The target is the head-tail adaptor protein from Paracoccus: MTFDYTRLRATADRLIGRFGKPATLTRSTAPAGAPQYPWDEVTPSQPVTQSFTVTVVEDKATVRYSRADEGALIPRSVRVLTIATDGEAPRMGDRIILADRPHEIVLVSPLQPGATLLLHEAEISA

The starting antibody Fv, with its heavy chain (HC) and light chain (LC) each numbered sequentially, is: VH: QVQLVQSGAEVKKPGASVKVSCKASGYIHPFRIIHWVRQAPGQGLEYMGWIGLGYATTNYAQKFQGRVTMTRDTSISTVYMEVRRLRSDDTAVYYCATEYNYIDVWGQGTLVTVSS VL: DIVMTQSPSSLSASVGDRVTITCRASQNISNDLHWYQHEPGKAPKLLIYAASNRQGGVTSRFSGSGSGTDFTLTISTLQPEDFATYYCLQDGDLLDTFGGGTKVDIK

This is the structural model for those sequences.
């Protein structure tokens, strides 16, 4: 059975077009000139927070598995977003505002590996 | 509220092509999709396909594969639908439409007449 | 493409009659079925969305029911303005599909 990224991409585009809603993505970055090495002098500066508007659809709750220290698989319910953007792509550690509450993006995967203009699947914290 | 305004009626000969435009006015988010539907005289509504505004992704109904091309120009909020190798049974009113959860905003329709 | 089989293709009815129109999908489409009214010279008008939800501004004479593959539009008490052609539309897959339509004529 051949995996069809074209159909998967078209399905996601349809869902975004049908159900997509604007959301704010925020990112805090280290200020310019931050010390690279322990011996560098520290110049006081403030973190920079940037905001971007993206279009999102929240997928149905999905069960994912994580491995316990003993090797057993532990089920967990996760919230997953499909994110469309014409600008900045989401990254791990970004926050996304849903219903006026911030959520950390903990995992990001491109929908179609190698494609230039990508939809992203993002797992968010509760 | 979004309004969709289509280009005017056209008369074409068999074998020619036609390109119908559909311009959106009002807010439409950058990843919305635009549907195309036609109705031939005395026939029912026939779904043709859709184009996504964000990535220009297109999906055509099987009947129209290879003859229809949908494109968009985001700088002027306009989509285009082109039918090539026209036949007399392509005579129809062509509609563009968009959806907020479901299709509820329609263009006024464009009559395309194919006659020798 | 999902095939929508709509019946009847036409019917004659009098003002005051109860009218029932059905659509059957070739595969399960959950509740992703919508009903449109179409009058000559106008764009189609959405009546019922997601199988059973009445669109704003639509009279309560119209109701929809069903899920999965079998869906019904009901007009409880037909009025003169209801003589039109009715279509179901499925959007439960990548591409939409209309039913063949039901023309409701005056008896």
């Amino acid at each position: 059975m051949t995996f069809d990224y074209t159909r998967l991409r078209a399905t996601a585009d349809r869902l975004i077009g049908r159900f997509g809603k604007p959301a704010t993505l925020t990112r805090s970055t280290a200020p310019a000139g931050a010390p690279q090495y322990p011996w560098d002098e520290v110049t006081p500066s403030q973190p920079v927070t940037q905001s971007f508007t993206v279009t999102v659809v929240e997928d149905k709750a999905t069960v994912r598995y994580s491995r316990a220290d003993e090797g057993a698989l532990i089920p967990r319910s996760v919230r997953v977003l499909t994110i469309a953007t014409d600008g900045e792509a989401p990254r791990m550690g970004d926050r996304i505002i849903l219903a006026d509450r911030p959520h950390e993006i903990v995992l990001v995967s491109p929908l179609q590996p190698g494609a230039t203009l990508l939809l992203h699947e993002a797992e968010i914290s509760a | 509220q979004v309004q969709l305004v289509q280009s005017g009626a056209e008369v074409k000969k068999p074998g020619a092509s036609v390109k119908v435009s559909c311009k959106a006015s009002g807010y439409i988010h950058p990843f919305r999709i635009i549907h195309w539907v036609r109705q031939a005289p005395g026939q029912g509504l026939e779904y043709m396909g859709w184009i996504g505004l964000g990535y220009a992704t297109t999906n055509y109904a099987q009947k129209f594969q290879g003859r229809v091309t949908m494109t968009r120009d985001t700088s002027i909020s306009t989509v285009y639908m082109e039918v090539r190798r026209l036949r007399s049974d392509d005579t129809a009113v062509y509609y563009c439409a968009t959806e907020y959860n479901y299709i509820d905003v329609w263009g006024q329709g464009t009559l395309v007449t194919v006659s020798s | 493409d999902i095939v929508m089989t709509q019946s009847p293709s036409s019917l004659s009815a009098s003002v005051g009659d109860r009218v029932t129109i059905t659509c059957r999908a070739s595969q399960n489409i959950s509740n992703d079925l919508h009903w449109y009214q179409h009058e000559p010279g106008k764009a189609p008008k959405l009546l019922i969305y997601a199988a059973s939800n009445r669109q704003g501004g639509v009279t309560s004479r119209f109701s929809g029911s069903g899920s999965g593959t079998d869906f019904t539009l009901t007009i409880s008490t037909l009025q003169p303005e209801d003589f039109a052609t009715y279509y179901c539309l499925q959007d439960g897959d990548l591409l939409d599909t209309f039913g063949g339509g039901t023309k409701v004529d005056i008896k």

All structures and binding effects here are computed, not measured, and may be mistaken.

What does an added hydroxyl do in HC F31Y? In CDR-H1, F31 rests against target I16, T55, A84, T85 and D86. The mutant ranks lower than the parent. It has no reliable modelled pose, so a cost for burying the hydroxyl is only a guess.

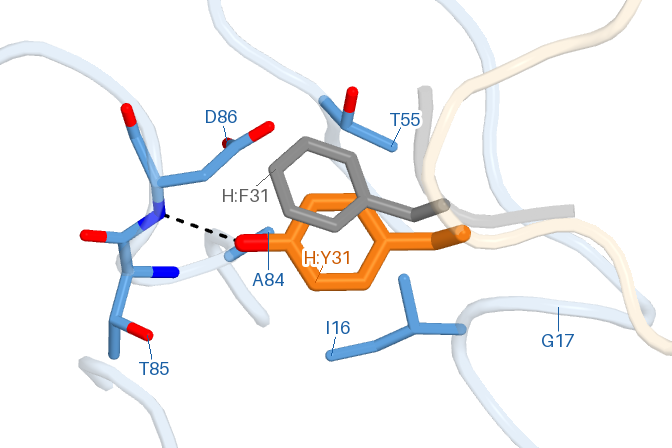
HC F31Y, with the old side chain in gray, the new in orange, and target residues including I16, T55 and D86 in blue. In every panel, a dashed line is a polar contact in that particular model; a bond that most other predictions lack is treated as absent in the text.

Can a hydrophobic side chain replace an acid in HC E99I? In CDR-H3, E99 forms a salt bridge with target R14 and lies against R18. The mutation is predicted to destabilize the complex. The new contacts are uncertain, but isoleucine cannot balance either arginine's charge, which may explain the loss.

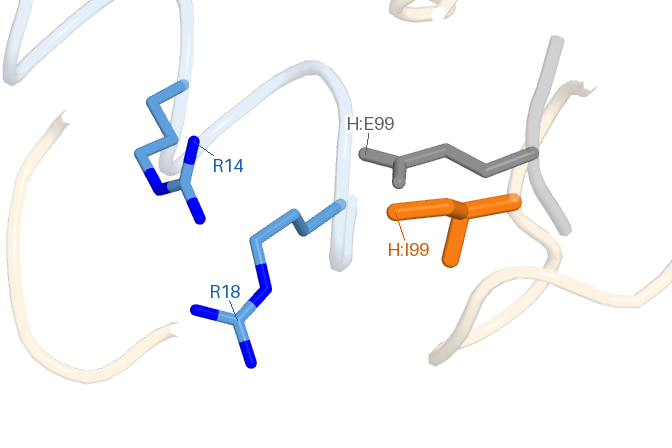
HC E99I beside target R14 and R18.

How does HC W50D fare, trading a ring for an acid? W50 in CDR-H2 covers A10, D13 and R14 on a target helix. The calculation disfavors the mutant. No dependable structure emerges, though aspartate would offer much less surface and might repel target D13.

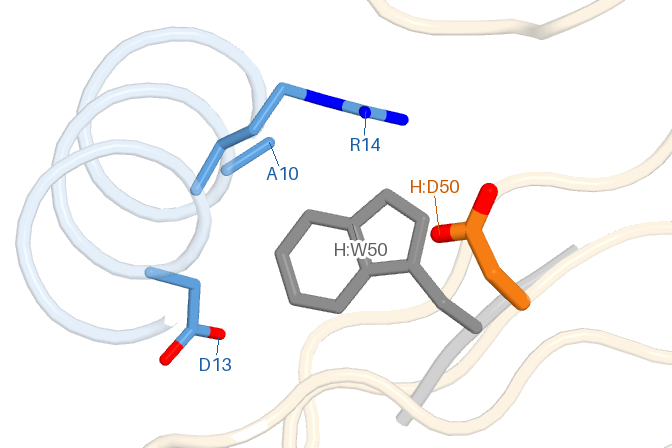
HC W50D with target A10, D13 and R14.

What about an acid farther along that loop, HC T57D? T57 touches target A10 and hydrogen-bonds to D13. This mutant is predicted to bind far more weakly. Its geometry is unresolved, but replacing a hydrogen-bond donor with a carboxylate plausibly turns attraction to target D13 into repulsion.

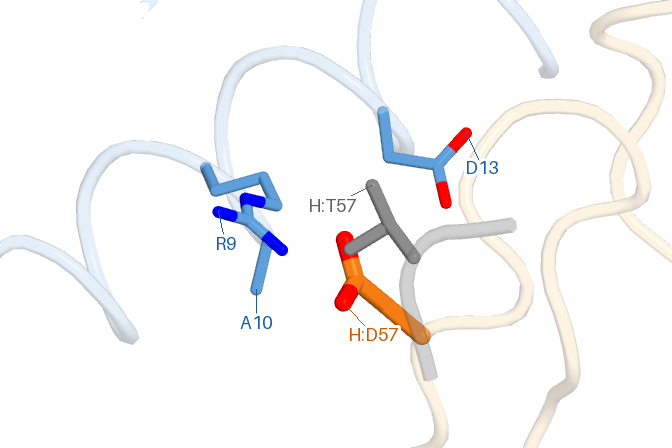
HC T57D near target R9, A10 and D13.

How do two aromatic substitutions, HC W50F + N101Y, work together? W50 lies over target A10, D13 and R14, while N101 in CDR-H3 hydrogen-bonds to target R18 through its backbone. The pair is predicted to be deleterious. With no trustworthy pose and neither mutation tested alone, the cause remains open.

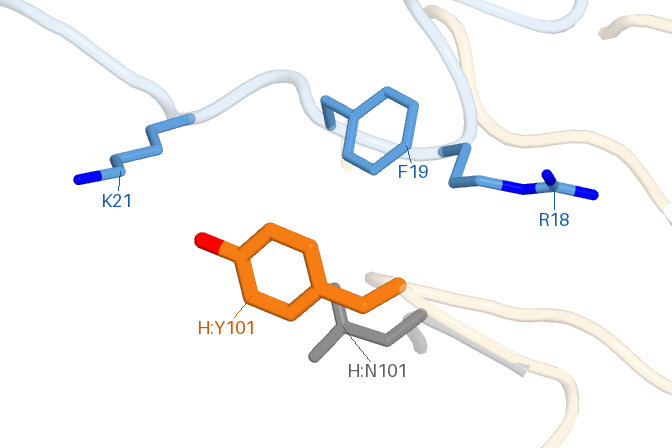
HC N101Y with target R18, F19 and K21.

What happens when HC Y55G removes a side chain? Y55 in CDR-H2 contacts target R9, L118 and L119, and hydrogen-bonds to the L118 backbone. The mutant ranks lower. It cannot be placed with confidence, but glycine presumably gives up those contacts and may loosen the loop.

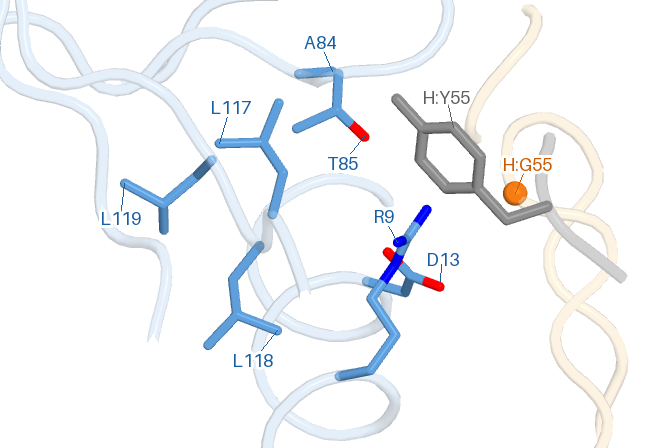
HC Y55G near target R9, L118 and L119.

And if that tyrosine, lying against target R9, L118 and L119, becomes arginine in HC Y55R? The mutation is predicted to stabilize the complex, and this mutant becomes the parent. R55 forms a salt bridge with target D13 and hydrogen-bonds to the backbones of L117 and L118, while its own backbone bonds to R9. These gains seem to outweigh having target R9's like charge nearby.

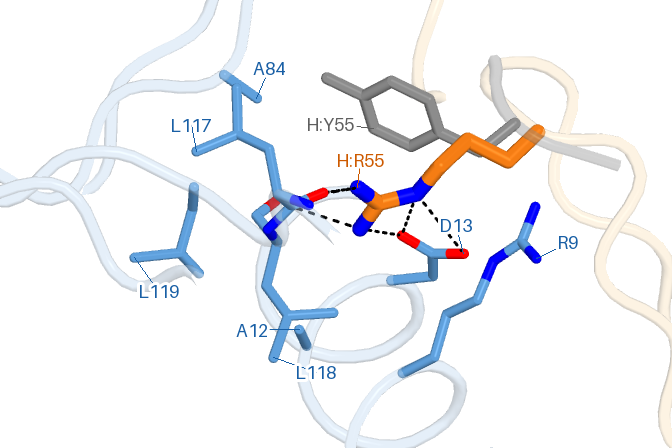
HC Y55R among target R9, D13, L117 and L118.

How does HC F31Y behave in this new parent, where F31 touches target I16, T55, A84 and T85? It is again disfavored. Y31 keeps target I16 and A84 and reaches D86, but leaves T55 and T85. HC H29 picks up contact with target P22 and a hydrogen bond to T55, apparently without making up for the altered packing.

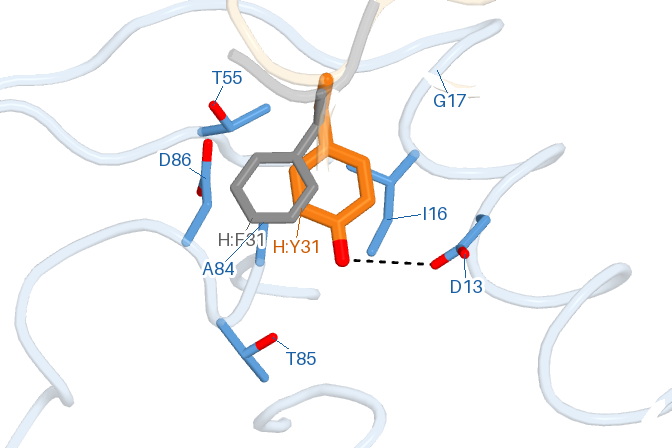
HC F31Y with target I16, T55, A84, T85 and D86.

What does removing a CDR-L3 charge do in LC D91L? D91 holds target R18 through a salt bridge, a backbone hydrogen bond and close packing. The mutation is predicted to be about neutral, and the parent stays. L91 retains only the packing, suggesting that this acid adds little overall, perhaps because its bonds barely repay the cost of shedding water.

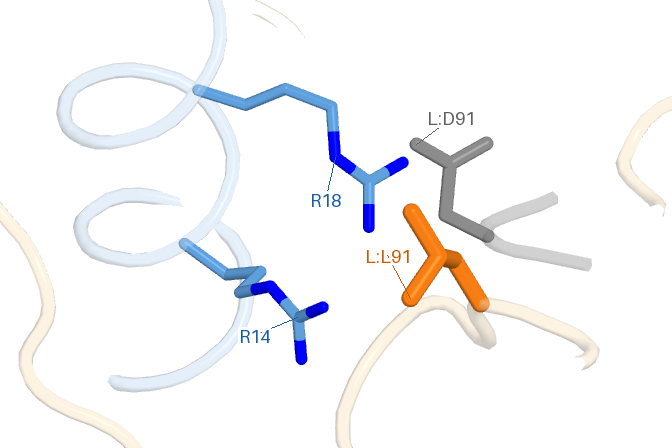
LC D91L beside target R14 and R18.

What comes of a larger ring in HC H35W? H35 in CDR-H1 only grazes target R14. The mutant is predicted to bind more weakly. W35 finds no lasting target contact, and bonds from LC D91, D93 and D96 to target R14 and R18 rearrange, while HC F31 loses target T85. The bulk probably disturbs neighbouring residues.

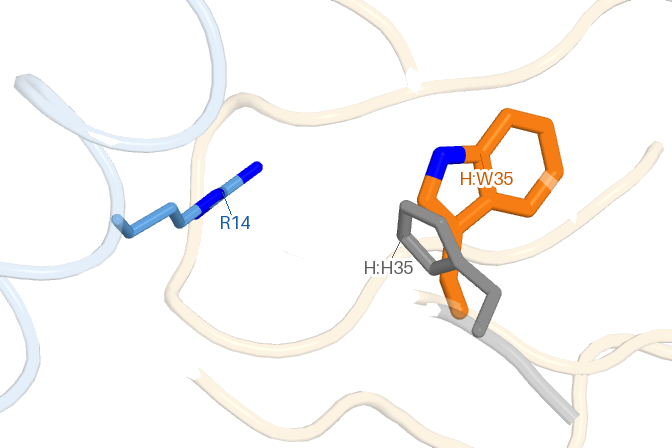
HC H35W and target R14.

How does the complex respond to HC F31W + LC D91G? F31 sits against target I16, T55, A84 and T85, and D91 pairs with target R18. The combination is predicted to be beneficial and is carried forward. W31 contacts target I16, T55, A84 and D86 and hydrogen-bonds to D86, while G91 keeps only a backbone bond to target R18. The indole's mix of broad surface and a donor is an appealing explanation, but neither mutation is tested alone.

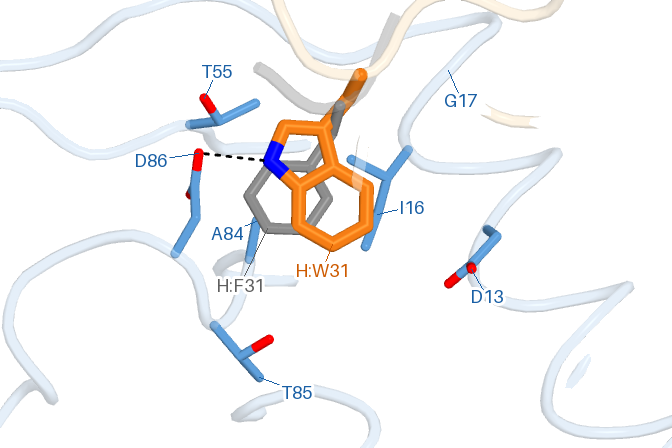
HC F31W among target I16, T55, A84 and D86.

Does the side chain matter in HC N101G? N101 makes its hydrogen bonds to target R18 through the main chain. The mutant ranks about level with the parent and is not adopted. G101 makes the same bonds, which probably explains why so little changes.

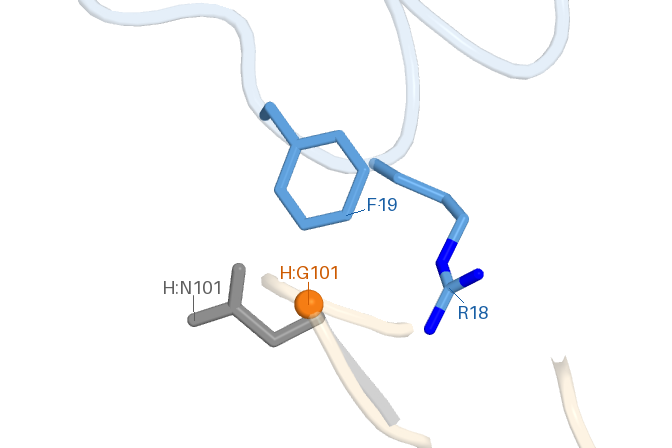
HC N101G beside target R18 and F19.

What do two tyrosines bring in HC W31Y + LC G92Y? W31 touches target I16, T55 and A84 and bonds to D86, whereas G92 in CDR-L3 has no consistent target partner. The pair is predicted to destabilize the complex. Y31 loses target T55 and the D86 hydrogen bond, Y92 gains no stable contact, and HC R55 loses its packing against target D13. Position 31 is the likelier cause, given the earlier tyrosine mutants, though Y92 may contribute.

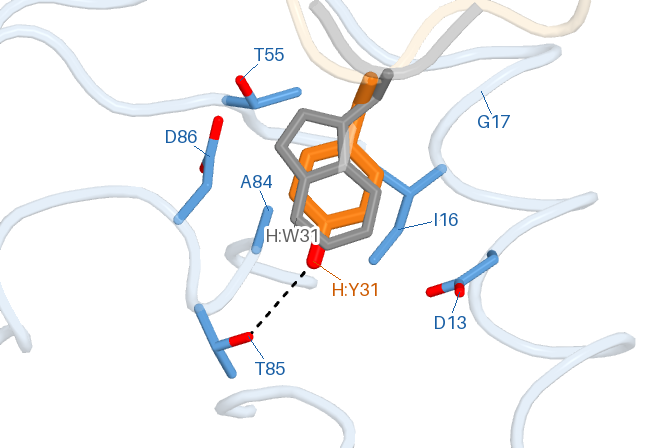
HC W31Y with target I16, T55, A84 and D86.

Can a polar residue stand in for a hydrophobic one in HC I33N? I33 in CDR-H1 leans on target R14 and G17. The mutant is predicted to bind more tightly and becomes the parent. N33 stays against target G17 and hydrogen-bonds to the D13 backbone, and HC W50 gains packing against D13. The amide may help seat the antibody on the helix.

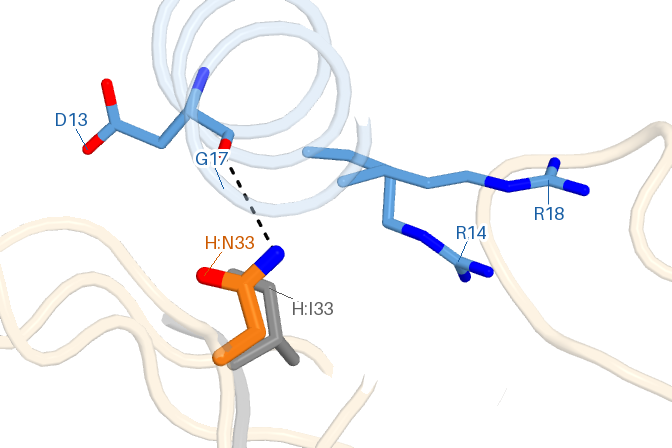
HC I33N near target D13, R14 and G17.

What follows from redistributing bulk with LC H34S + G91W? In the parent, both H34 in CDR-L1 and G91 just brush target R18. The mutant ranks lower. S34 has no persistent target contact, and W91 bonds to target R18 through its backbone. HC N33 gains a bond to the target R14 backbone and LC D93 a salt bridge to R7, but LC D32 loses its salt bridge to R18. That loss may dominate, although the two mutations cannot be separated.

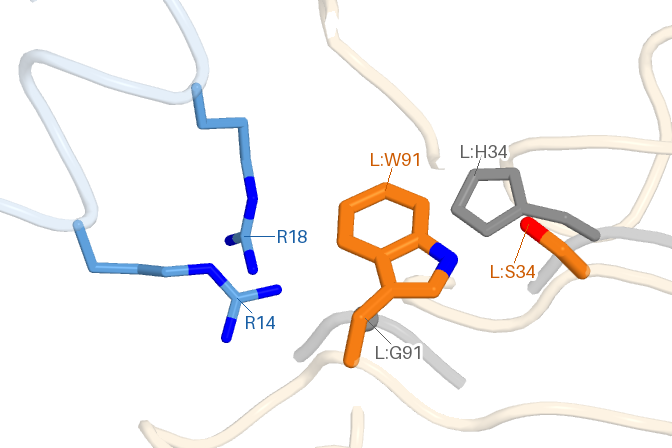
LC H34S + G91W with target R14 and R18.

How does a short, neutral side chain do in HC R55T? R55 sits near the like charge of target R9, pairs with D13, and hydrogen-bonds to R9, T85 and the backbones of L117 and L118. The calculation strongly disfavors the mutant. HC T55 merely touches target D13. Although HC W31 also gains contact with D13, HC W50 loses target A10, HC T57 its bond to R9, and LC L94 its contact with T11. The arginine's reach appears to steady the wider interface.

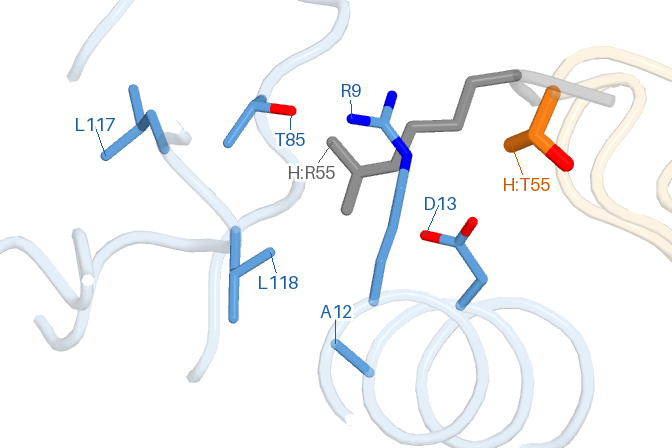
HC R55T among target R9, D13, T85, L117 and L118.

The best design carries HC F31W + I33N + Y55R and LC D91G. It ranks far higher than the start, with moderate confidence in its predicted interface. Its sequence is: VH: QVQLVQSGAEVKKPGASVKVSCKASGYIHPWRNIHWVRQAPGQGLEYMGWIGLGRATTNYAQKFQGRVTMTRDTSISTVYMEVRRLRSDDTAVYYCATEYNYIDVWGQGTLVTVSS VL: DIVMTQSPSSLSASVGDRVTITCRASQNISNDLHWYQHEPGKAPKLLIYAASNRQGGVTSRFSGSGSGTDFTLTISTLQPEDFATYYCLQGGDLLDTFGGGTKVDIK

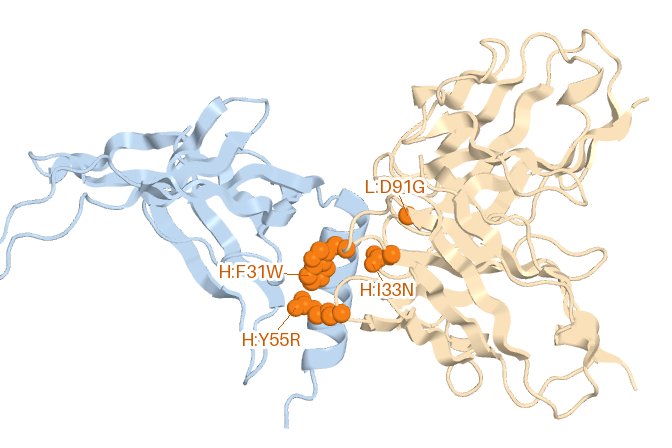
The whole final complex, with the target in pale blue, the binder in pale orange and the side chains that differ from the start as orange spheres.

The predictions favor a binder that matches the mixed charges of the target helix. Target D13 suits hydrogen-bond donors: threonine at HC 57, asparagine at HC 33 for its backbone, and above all arginine at HC 55, which also reaches the backbones of target L117 and L118. Target R14 and R18 are met by acids at HC 99, LC 32 and LC 96, and by backbone bonds from HC 101 and LC 94. The acid at LC 91 and the side chain at HC 101 appear dispensable. Broad rings complete the surface, with tryptophan at HC 50 over the helix and at HC 31 beside target I16 and D86, the latter favored in combination with glycine at LC 91.

The predictions argue most strongly against an acid at HC 57 and threonine at HC 55. They also disfavor glycine at HC 55, aspartate at HC 50, isoleucine at HC 99, tyrosine at HC 31 and the bulk of tryptophan at HC 35.